# Nanobody replacements against a cysteine dioxygenase

The target was cysteine dioxygenase from a Candidatus Vogelbacteria bacterium.

Target sequence: MSCKPKRKVLFKNPDIVIFTLTWQPGDRGTIHRHSGSHMSLTKVLRGQIIETHFDKATDKYVESSSQFYSAGQVVQDGGLDAHRLSNGSNDITVTLHTEMPPMNEIQIPNEKIILWHKPITQPHT

Starting nanobody, numbered sequentially along the chain: QVQLQESGGGLVQPGGSLRLSCAASGRTISDSVASWFRQAPGKEREFVAVAFGSEDITFYADSVQGRFTVSRDDAKNTVYLQMNSLKPEDTAVYYCAIFVLDDDPSVKYYWGQGTQVTVSS

Modelled complex:
């Protein structure tokens, strides 16, 4: 079970939003794409972020790859690809986000998502 | 705690250049995310530029792209905004803002008091 990270807006106007996300262990963001073209930058201030990409295949979105970003690194996202960010560490992760202009995230419905997963064949203890 | 002081503003003719400085005290800012904002009378504060620190990643408002450059001098604990080809619409109070991670896992941000830039013939 995962929870969403906590968001704190530091500055916002029609042209830009700057905010932080604080990720507890196990926290994951939504699987989404961005409407329109512009720049989105995410700096990892502490901890580790996993960016997972989803490729569109007909009417589904299929998990395709993941990248890890450590403190000091920046995730650049100016494309329309579907992705998810999640906490990649066993501790608190903090990220700083800049979006120009502020973007509407288009959440991908769960029924359109195909994840890489293995069948669960025994209970976790 | 961080204290920020902007300087380098003034009156300049269109087409001229100015270099703004944002000197920080109380804390080393080499790992910080540094940004510049501006506010003209009667308008909301608008974004100008951001520099993400440990990489060559910078981002500029469309209105200043190609004319303004953010840089920093870690030895002086100072961030700069080089402003070239200035236009009357660049007239504003310019503010430096620094976003840093505290030892507590919260992000703190600090604003300077601003420096006036006036572009007029």
């Amino acid at each position: 079970m995962s929870c969403k990270p906590k968001r704190k807006v530091l500055f916002k106007n029609p042209d830009i939003v700057i905010f932080t996300l604080t990720w507890q262990p196990g926290d994951r963001g939504t699987i989404h794409r961005h409407s329109g073209s512009h720049m989105s930058l995410t700096k990892v201030l502490r901890g580790q972020i996993i960016e997972t990409h989803f490729d569109k295949a007909t009417d589904k979105y299929v998990e395709s790859s993941s990248q890890f970003y450590s403190a000091g690194q920046v995730v650049q996202d100016g494309g329309l690809d579907a992705h998810r960010l999640s906490n990649g560490s066993n501790d608190i992760t903090v990220t700083l986000h800049t979006e120009m202009p502020p973007m509407n995230e288009i959440q991908i419905p769960n029924e359109k998502i195909i994840l890489w997963h293995k069948p669960i064949t025994q209970p976790h203890t | 705690q961080v204290q920020l002081q902007e300087s380098g503003g003034g009156l300049v003719q269109p087409g001229g250049s100015l270099r703004l400085s944002c000197a920080a005290s109380g804390r080393t800012i080499s790992d910080s995310v540094a940004s510049w904002f501006r506010q003209a009378p009667g308008k909301e504060r608008e974004f100008v530029a951001v520099a993400f620190g440990s990489e060559d990643i910078t981002f500029y408002a469309d209105s200043v792209q190609g004319r303004f450059t953010v840089s920093r001098d870690d030895a002086k604990n100072t961030v700069y905004l080089q402003m070239n080809s200035l236009k009357p619409e660049d007239t504003a109070v310019y503010y430096c803002a620094i976003f840093v991670l505290d030892d507590d896992p919260s992000v703190k941000y600090y604003w300077g008091q601003g420096t006036q830039v006036t572009v007029s013939s």

Every structure and every change in binding described here was computed rather than measured.

## I57L/Y109M

The short version for I57L/Y109M: likely much better binding than the starting design. In CDR2, leucine at 57 lay against target V74, just as isoleucine had. In CDR3, Y109 had contacted target L10, whereas M109 reached both L10 and F11. A flexible, nonpolar methionine may fit that hydrophobic patch better, although the two replacements were not tested separately. This candidate became the parent.

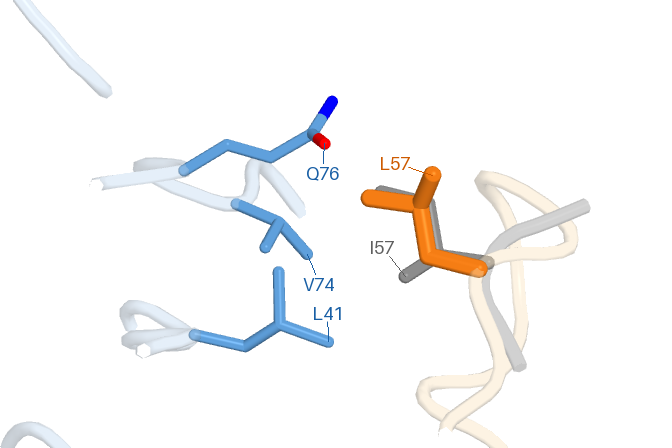
I57L beside target L41, V74 and Q76, with the old side chain gray, the new one orange and target residues blue. The close-ups each come from a single predicted structure, whose polar contacts are dashed; some don't hold up in repeat predictions, and the text doesn't count them.

## S32D/G53L/S54D/F99R

S32D/G53L/S54D/F99R, compared with the parent, produced far looser predicted binding. The candidate could not be docked reliably, so only the old contacts offered clues. Binder S32 and G53 had grazed target K43, S54 had hydrogen-bonded to the backbone of target G72, and F99 had rested on target L10, I18 and L96. Putting arginine's charge among those hydrocarbons was a plausible culprit.

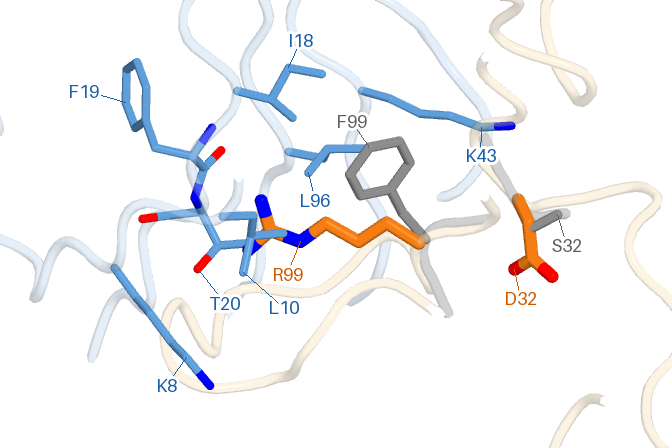
F99R and S32D laid onto the parent's pose, near target L10, I18, K43 and L96.

## S32Y/G53E/P105Q/V107I

The sequence containing S32Y/G53E/P105Q/V107I was predicted to bind more loosely. In CDR3, Q105 hydrogen-bonded to target R46, which proline had only brushed, while I107 traded target L10 for V94 and L96. Binder Y32 gained a backbone hydrogen bond to target K43 as D31 lost its own, and E53 made only glancing contact. Binder R72 also came close to K43, and repulsion between those positive charges may have contributed. The parent stayed.

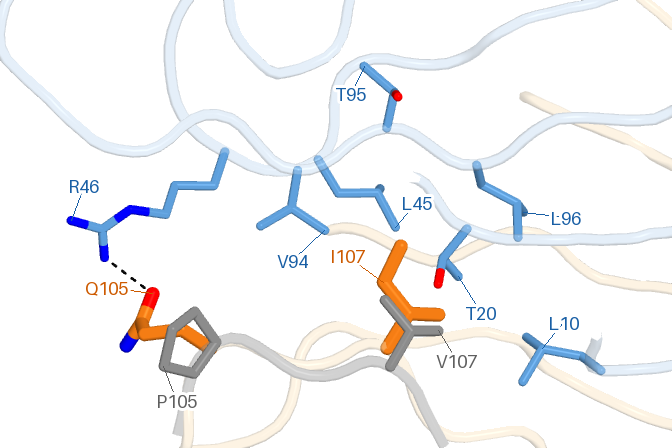
V107I and P105Q near target L10, T20, L45, R46, V94 and L96.

## D31N/L57I/F99V/M109Y

The short version for D31N/L57I/F99V/M109Y: likely worse binding. This candidate undid both accepted replacements, and binder Y109 and W111 were left without contact to target F11. The smaller V99 no longer reached target I18. In CDR1, N31 bonded to the backbone of target L45 instead of K43, while binder L101 and V107 came away from L45. Thinner hydrophobic coverage probably outweighed the additions, which included I57 touching target L41.

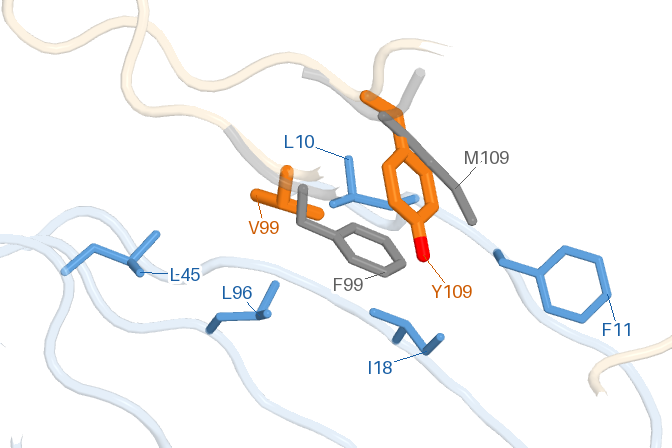
F99V and M109Y beside target L10, F11, I18, L45 and L96.

## F52L

F52L, set against the parent, gave about equivalent predicted binding. In CDR2, phenylalanine had covered target L41, K43, V74 and T98. Leucine kept the L41 contact and the backbone hydrogen bond to K43. Some packing elsewhere slipped, while binder V107 gained a backbone bond to target K8. The aromatic ring therefore seemed dispensable, but the parent was retained.

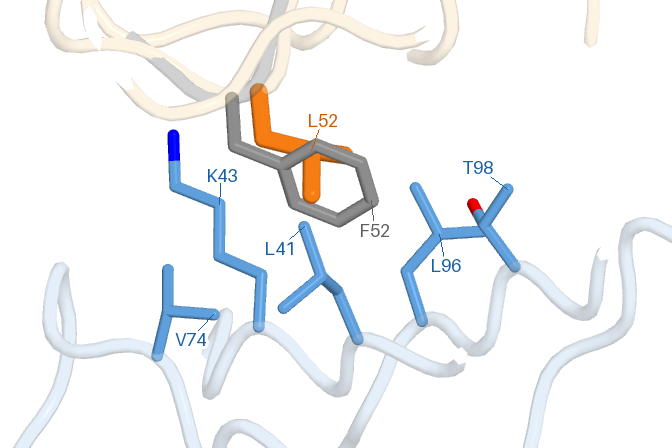
F52L among target L41, K43, V74, L96 and T98.

## F99H

The sequence containing F99H bound more loosely in the prediction. Histidine touched the same target residues as phenylalanine, L10, I18 and L96, so the contacts alone explained little. The likely difference was chemical: burying an imidazole strips water from its nitrogens, and these hydrocarbon side chains offer no hydrogen bonds in return. F99 was kept.

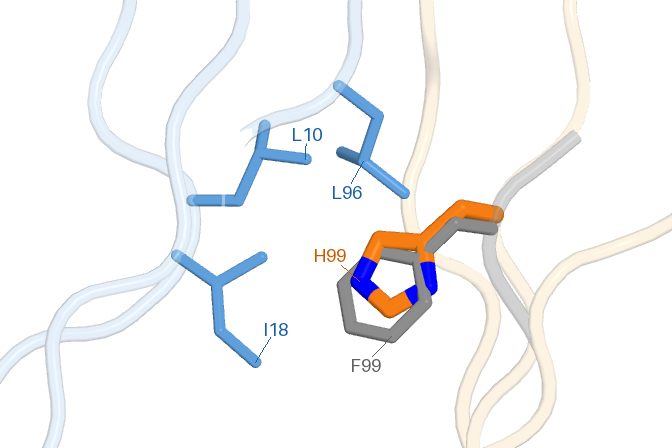
F99H against target L10, I18 and L96.

## S32D/L57F/L101Y/V107Y

The short version for S32D/L57F/L101Y/V107Y: likely much worse binding. Some replacements looked attractive locally, with F57 adding target L41 and Y101 hydrogen-bonding to target R46. However, Y107 lost target L45, binder M109 lost target L10, and D32 found no stable partner. A bulky tyrosine at 107 may have disturbed the seating of CDR3, though this candidate could not establish that.

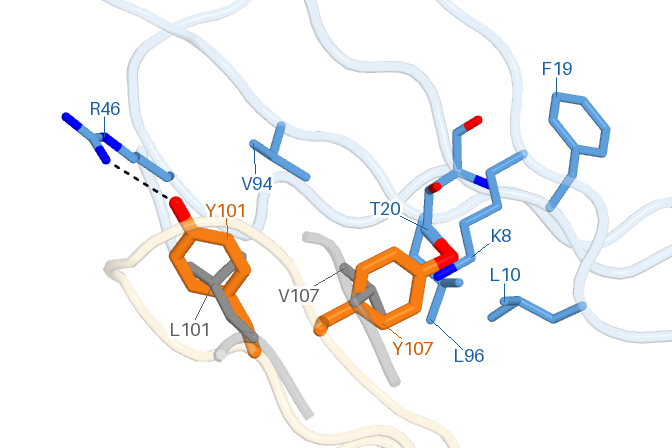
V107Y and L101Y near target L10, T20, R46, V94 and L96.

## F52T/G53A/F59L/V107F

Relative to the parent, F52T/G53A/F59L/V107F produced far looser computed binding. No trustworthy binding mode emerged. The candidate shrank both CDR2 phenylalanines, including F59, which had covered target M39 and L41, and added a methyl group at 53. It also put a ring where V107 had fitted against target L10, T20 and L45. Lost packing and crowding were both possible causes.

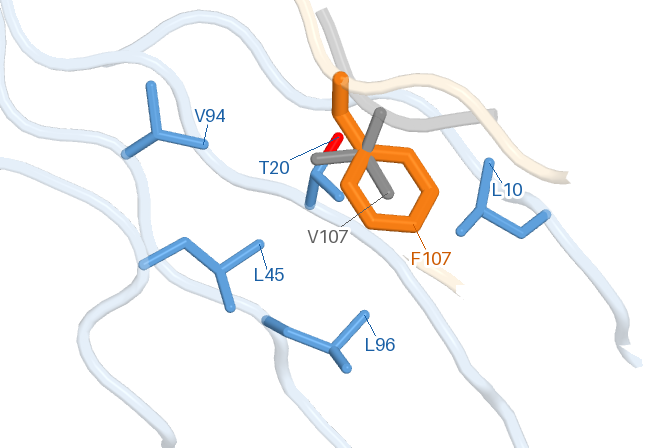
V107F with target L10, T20, L45, V94 and L96.

## E55L/F59V/P105W/V107M

The sequence containing E55L/F59V/P105W/V107M was expected to bind more loosely. Binder L55, like the glutamate before it, made no lasting contact. V59 still reached target M39 and L41 and added M100, while W105 leaned on target R46. M107 kept valine's partners and gained a backbone bond to target K8. These contacts did not account for the decline, and the parent stayed.

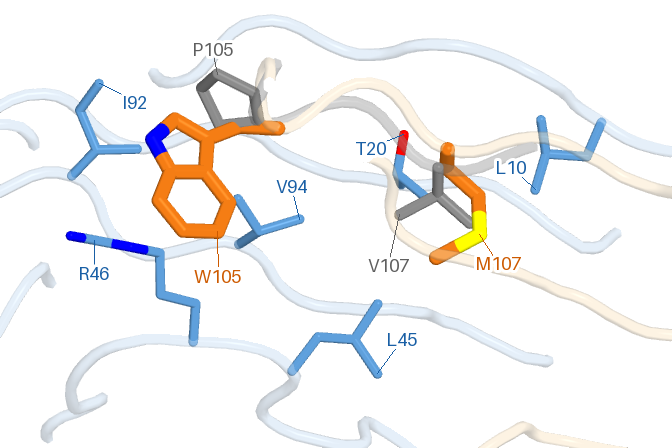
V107M and P105W near target L10, T20, L45, R46, I92 and V94.

## S32R/S54N/F99H/M109I

The short version for S32R/S54N/F99H/M109I: likely much worse binding. Histidine at 99, already unfavorable alone, now only skimmed target L10 and I18, and the branched I109 fell short of target F11. Binder R32 did not engage the target. N54 added a hydrogen bond to target K43, apparently too little to make up for the weakened hydrophobic packing.

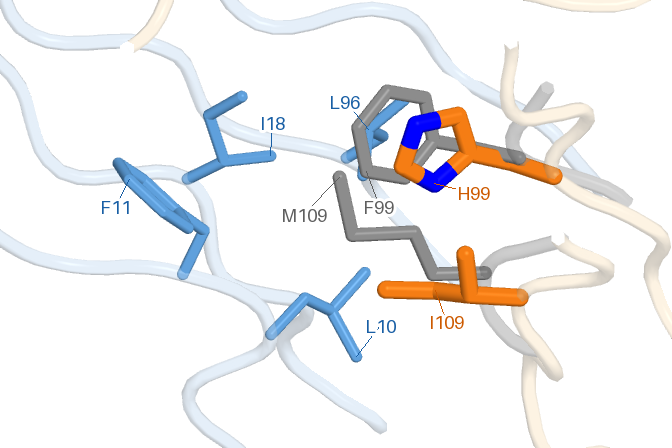
F99H and M109I beside target L10, F11, I18 and L96.

## P105N

P105N, compared with the parent, produced tighter predicted binding. Proline had sat loosely near target T22, R46, I92 and V94. Asparagine hydrogen-bonded to R46 and settled against both R46 and V94. Its amide can accept a bond from arginine, which proline's side chain cannot, and that probably helped. The similar bond from Q105 had come with other replacements that may have masked any benefit. This candidate became the parent.

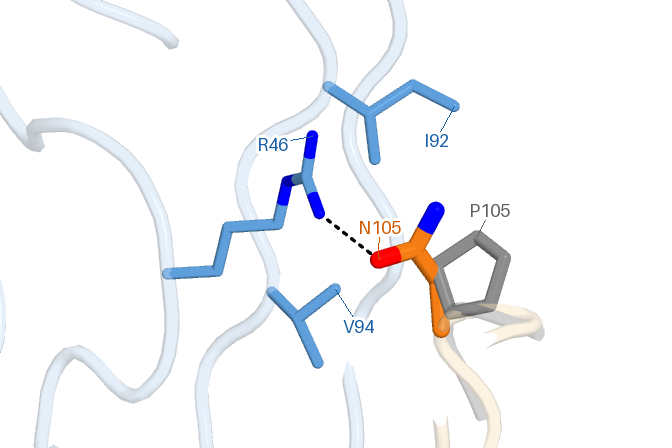
P105N beside target R46, I92 and V94.

## S106D

The sequence containing S106D bound with essentially unchanged predicted tightness. Serine at this CDR3 position had no consistent partner, whereas aspartate formed a salt bridge with target K8. Binder V107 also gained a backbone bond to K8, and N105 reached target I92. Surface ion pairs often barely repay the cost of shedding water, which may explain the result. The replacement was not adopted here.

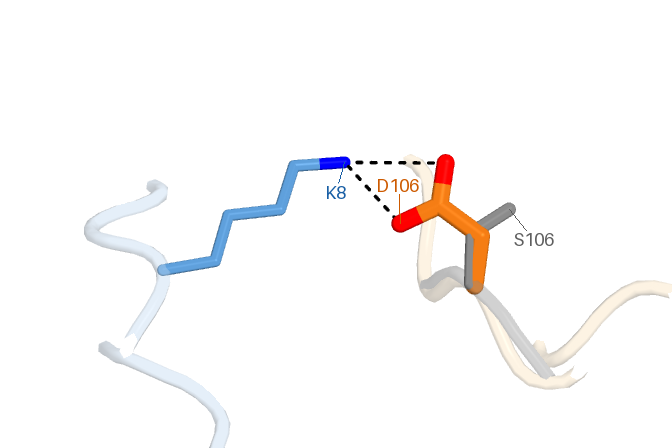
S106D and target K8.

## F52Y/E55Y/L101W/N105S

The short version for F52Y/E55Y/L101W/N105S: likely much worse binding. The shorter S105 gave up the hydrogen bond to target R46, and W101 kept target L45 but lost V94. In CDR2, Y52 bonded to target T98 and Y55 took over the contact with target V74, but the backbone-mediated bonds from position 52 to target K43 and from S54 to target G72 disappeared. Losses in both loops probably added up.

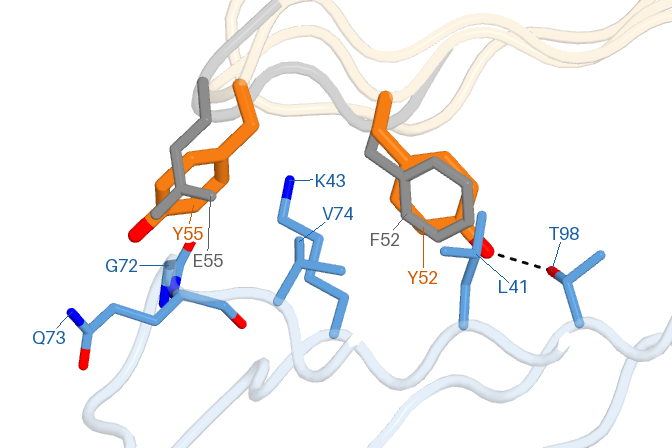
F52Y and E55Y near target L41, K43, G72, Q73, V74 and T98.

## S32K/A34M/F52L/S106D

S32K/A34M/F52L/S106D, against the parent, gave tighter modelled binding. Binder L52 contacted target L41 and V74 and kept its backbone bond to K43. D106 again paired with target K8, accompanied by the V107 backbone bond and the N105 contact with target I92. Neither K32 nor M34, both in CDR1, engaged the target steadily. Because F52L and S106D had each been neutral alone, the gain may have come from their combination or from an indirect effect on CDR1. All four replacements were carried forward.

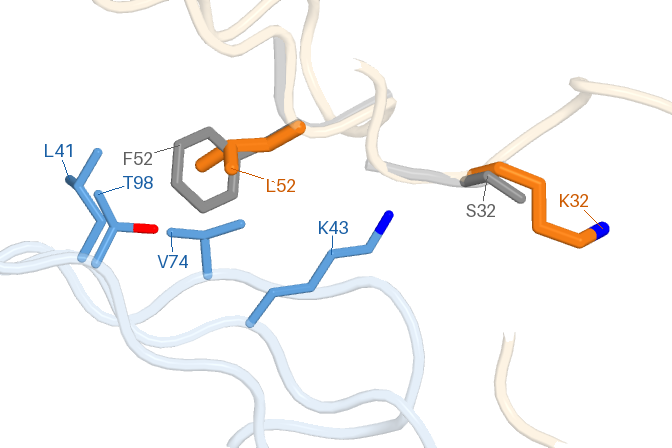
F52L and S32K near target L41, K43, V74 and T98.

## F99I

The sequence containing F99I was predicted to bind about as tightly as the parent. Isoleucine kept target L10 and L96 but lost I18. Nearby, binder V107 shifted from target L10 to L45, and M109 lost target F11. Taken with the histidine result, this suggested that nonpolar character mattered more at 99 than a ring did. The parent kept F99.

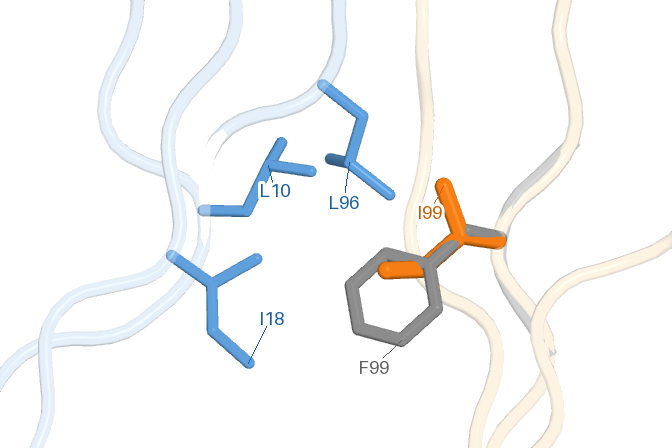
F99I against target L10, I18 and L96.

## The resulting design and what the target wants

The best design carried S32K/A34M/F52L/I57L/P105N/S106D/Y109M. It was predicted to bind far better than the start, with a confidently modelled interface.

Final sequence: QVQLQESGGGLVQPGGSLRLSCAASGRTISDKVMSWFRQAPGKEREFVAVALGSEDLTFYADSVQGRFTVSRDDAKNTVYLQMNSLKPEDTAVYYCAIFVLDDDNDVKMYWGQGTQVTVSS

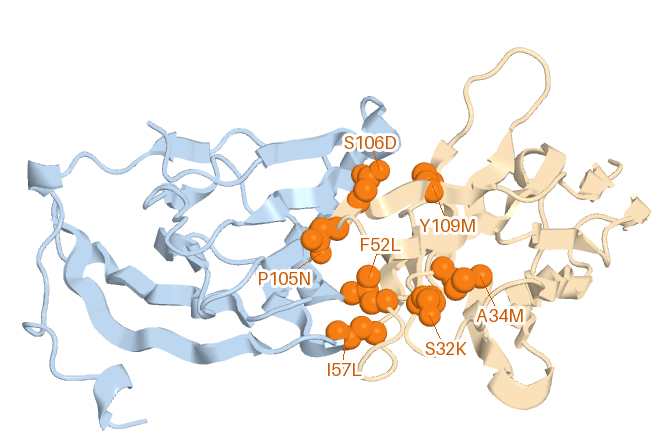
The final complex, with the target pale blue, the binder pale orange and side chains that differ from the start as orange spheres.

The predictions favored nonpolar side chains across the target's exposed strands. In CDR3, that meant phenylalanine or isoleucine at 99 over target L10 and L96, leucine at 101 over L45 and V94, valine at 107 against L10 and T20, and methionine at 109 reaching F11. In CDR2, leucines at 52 and 57 and phenylalanine at 59 covered target M39, L41, V74 and M100. Framework F37, W111 and F47 extended that coverage over target F11 and I16.

Polar groups were favored where they had partners, most clearly asparagine at 105 beside target R46. Binder D31, L52 and S54 held hydrogen bonds to target K43, with S54 also bonding to G72. Aspartate at 106 paired with target K8 but brought no predicted gain alone.

The clearest thing to avoid was a polar side chain at 99. Larger residues at 101 or 107 and smaller ones at 59 also appeared only in candidates with weaker predicted binding, although always alongside other replacements. An added hydrogen bond was seldom enough when the surrounding hydrophobic packing suffered.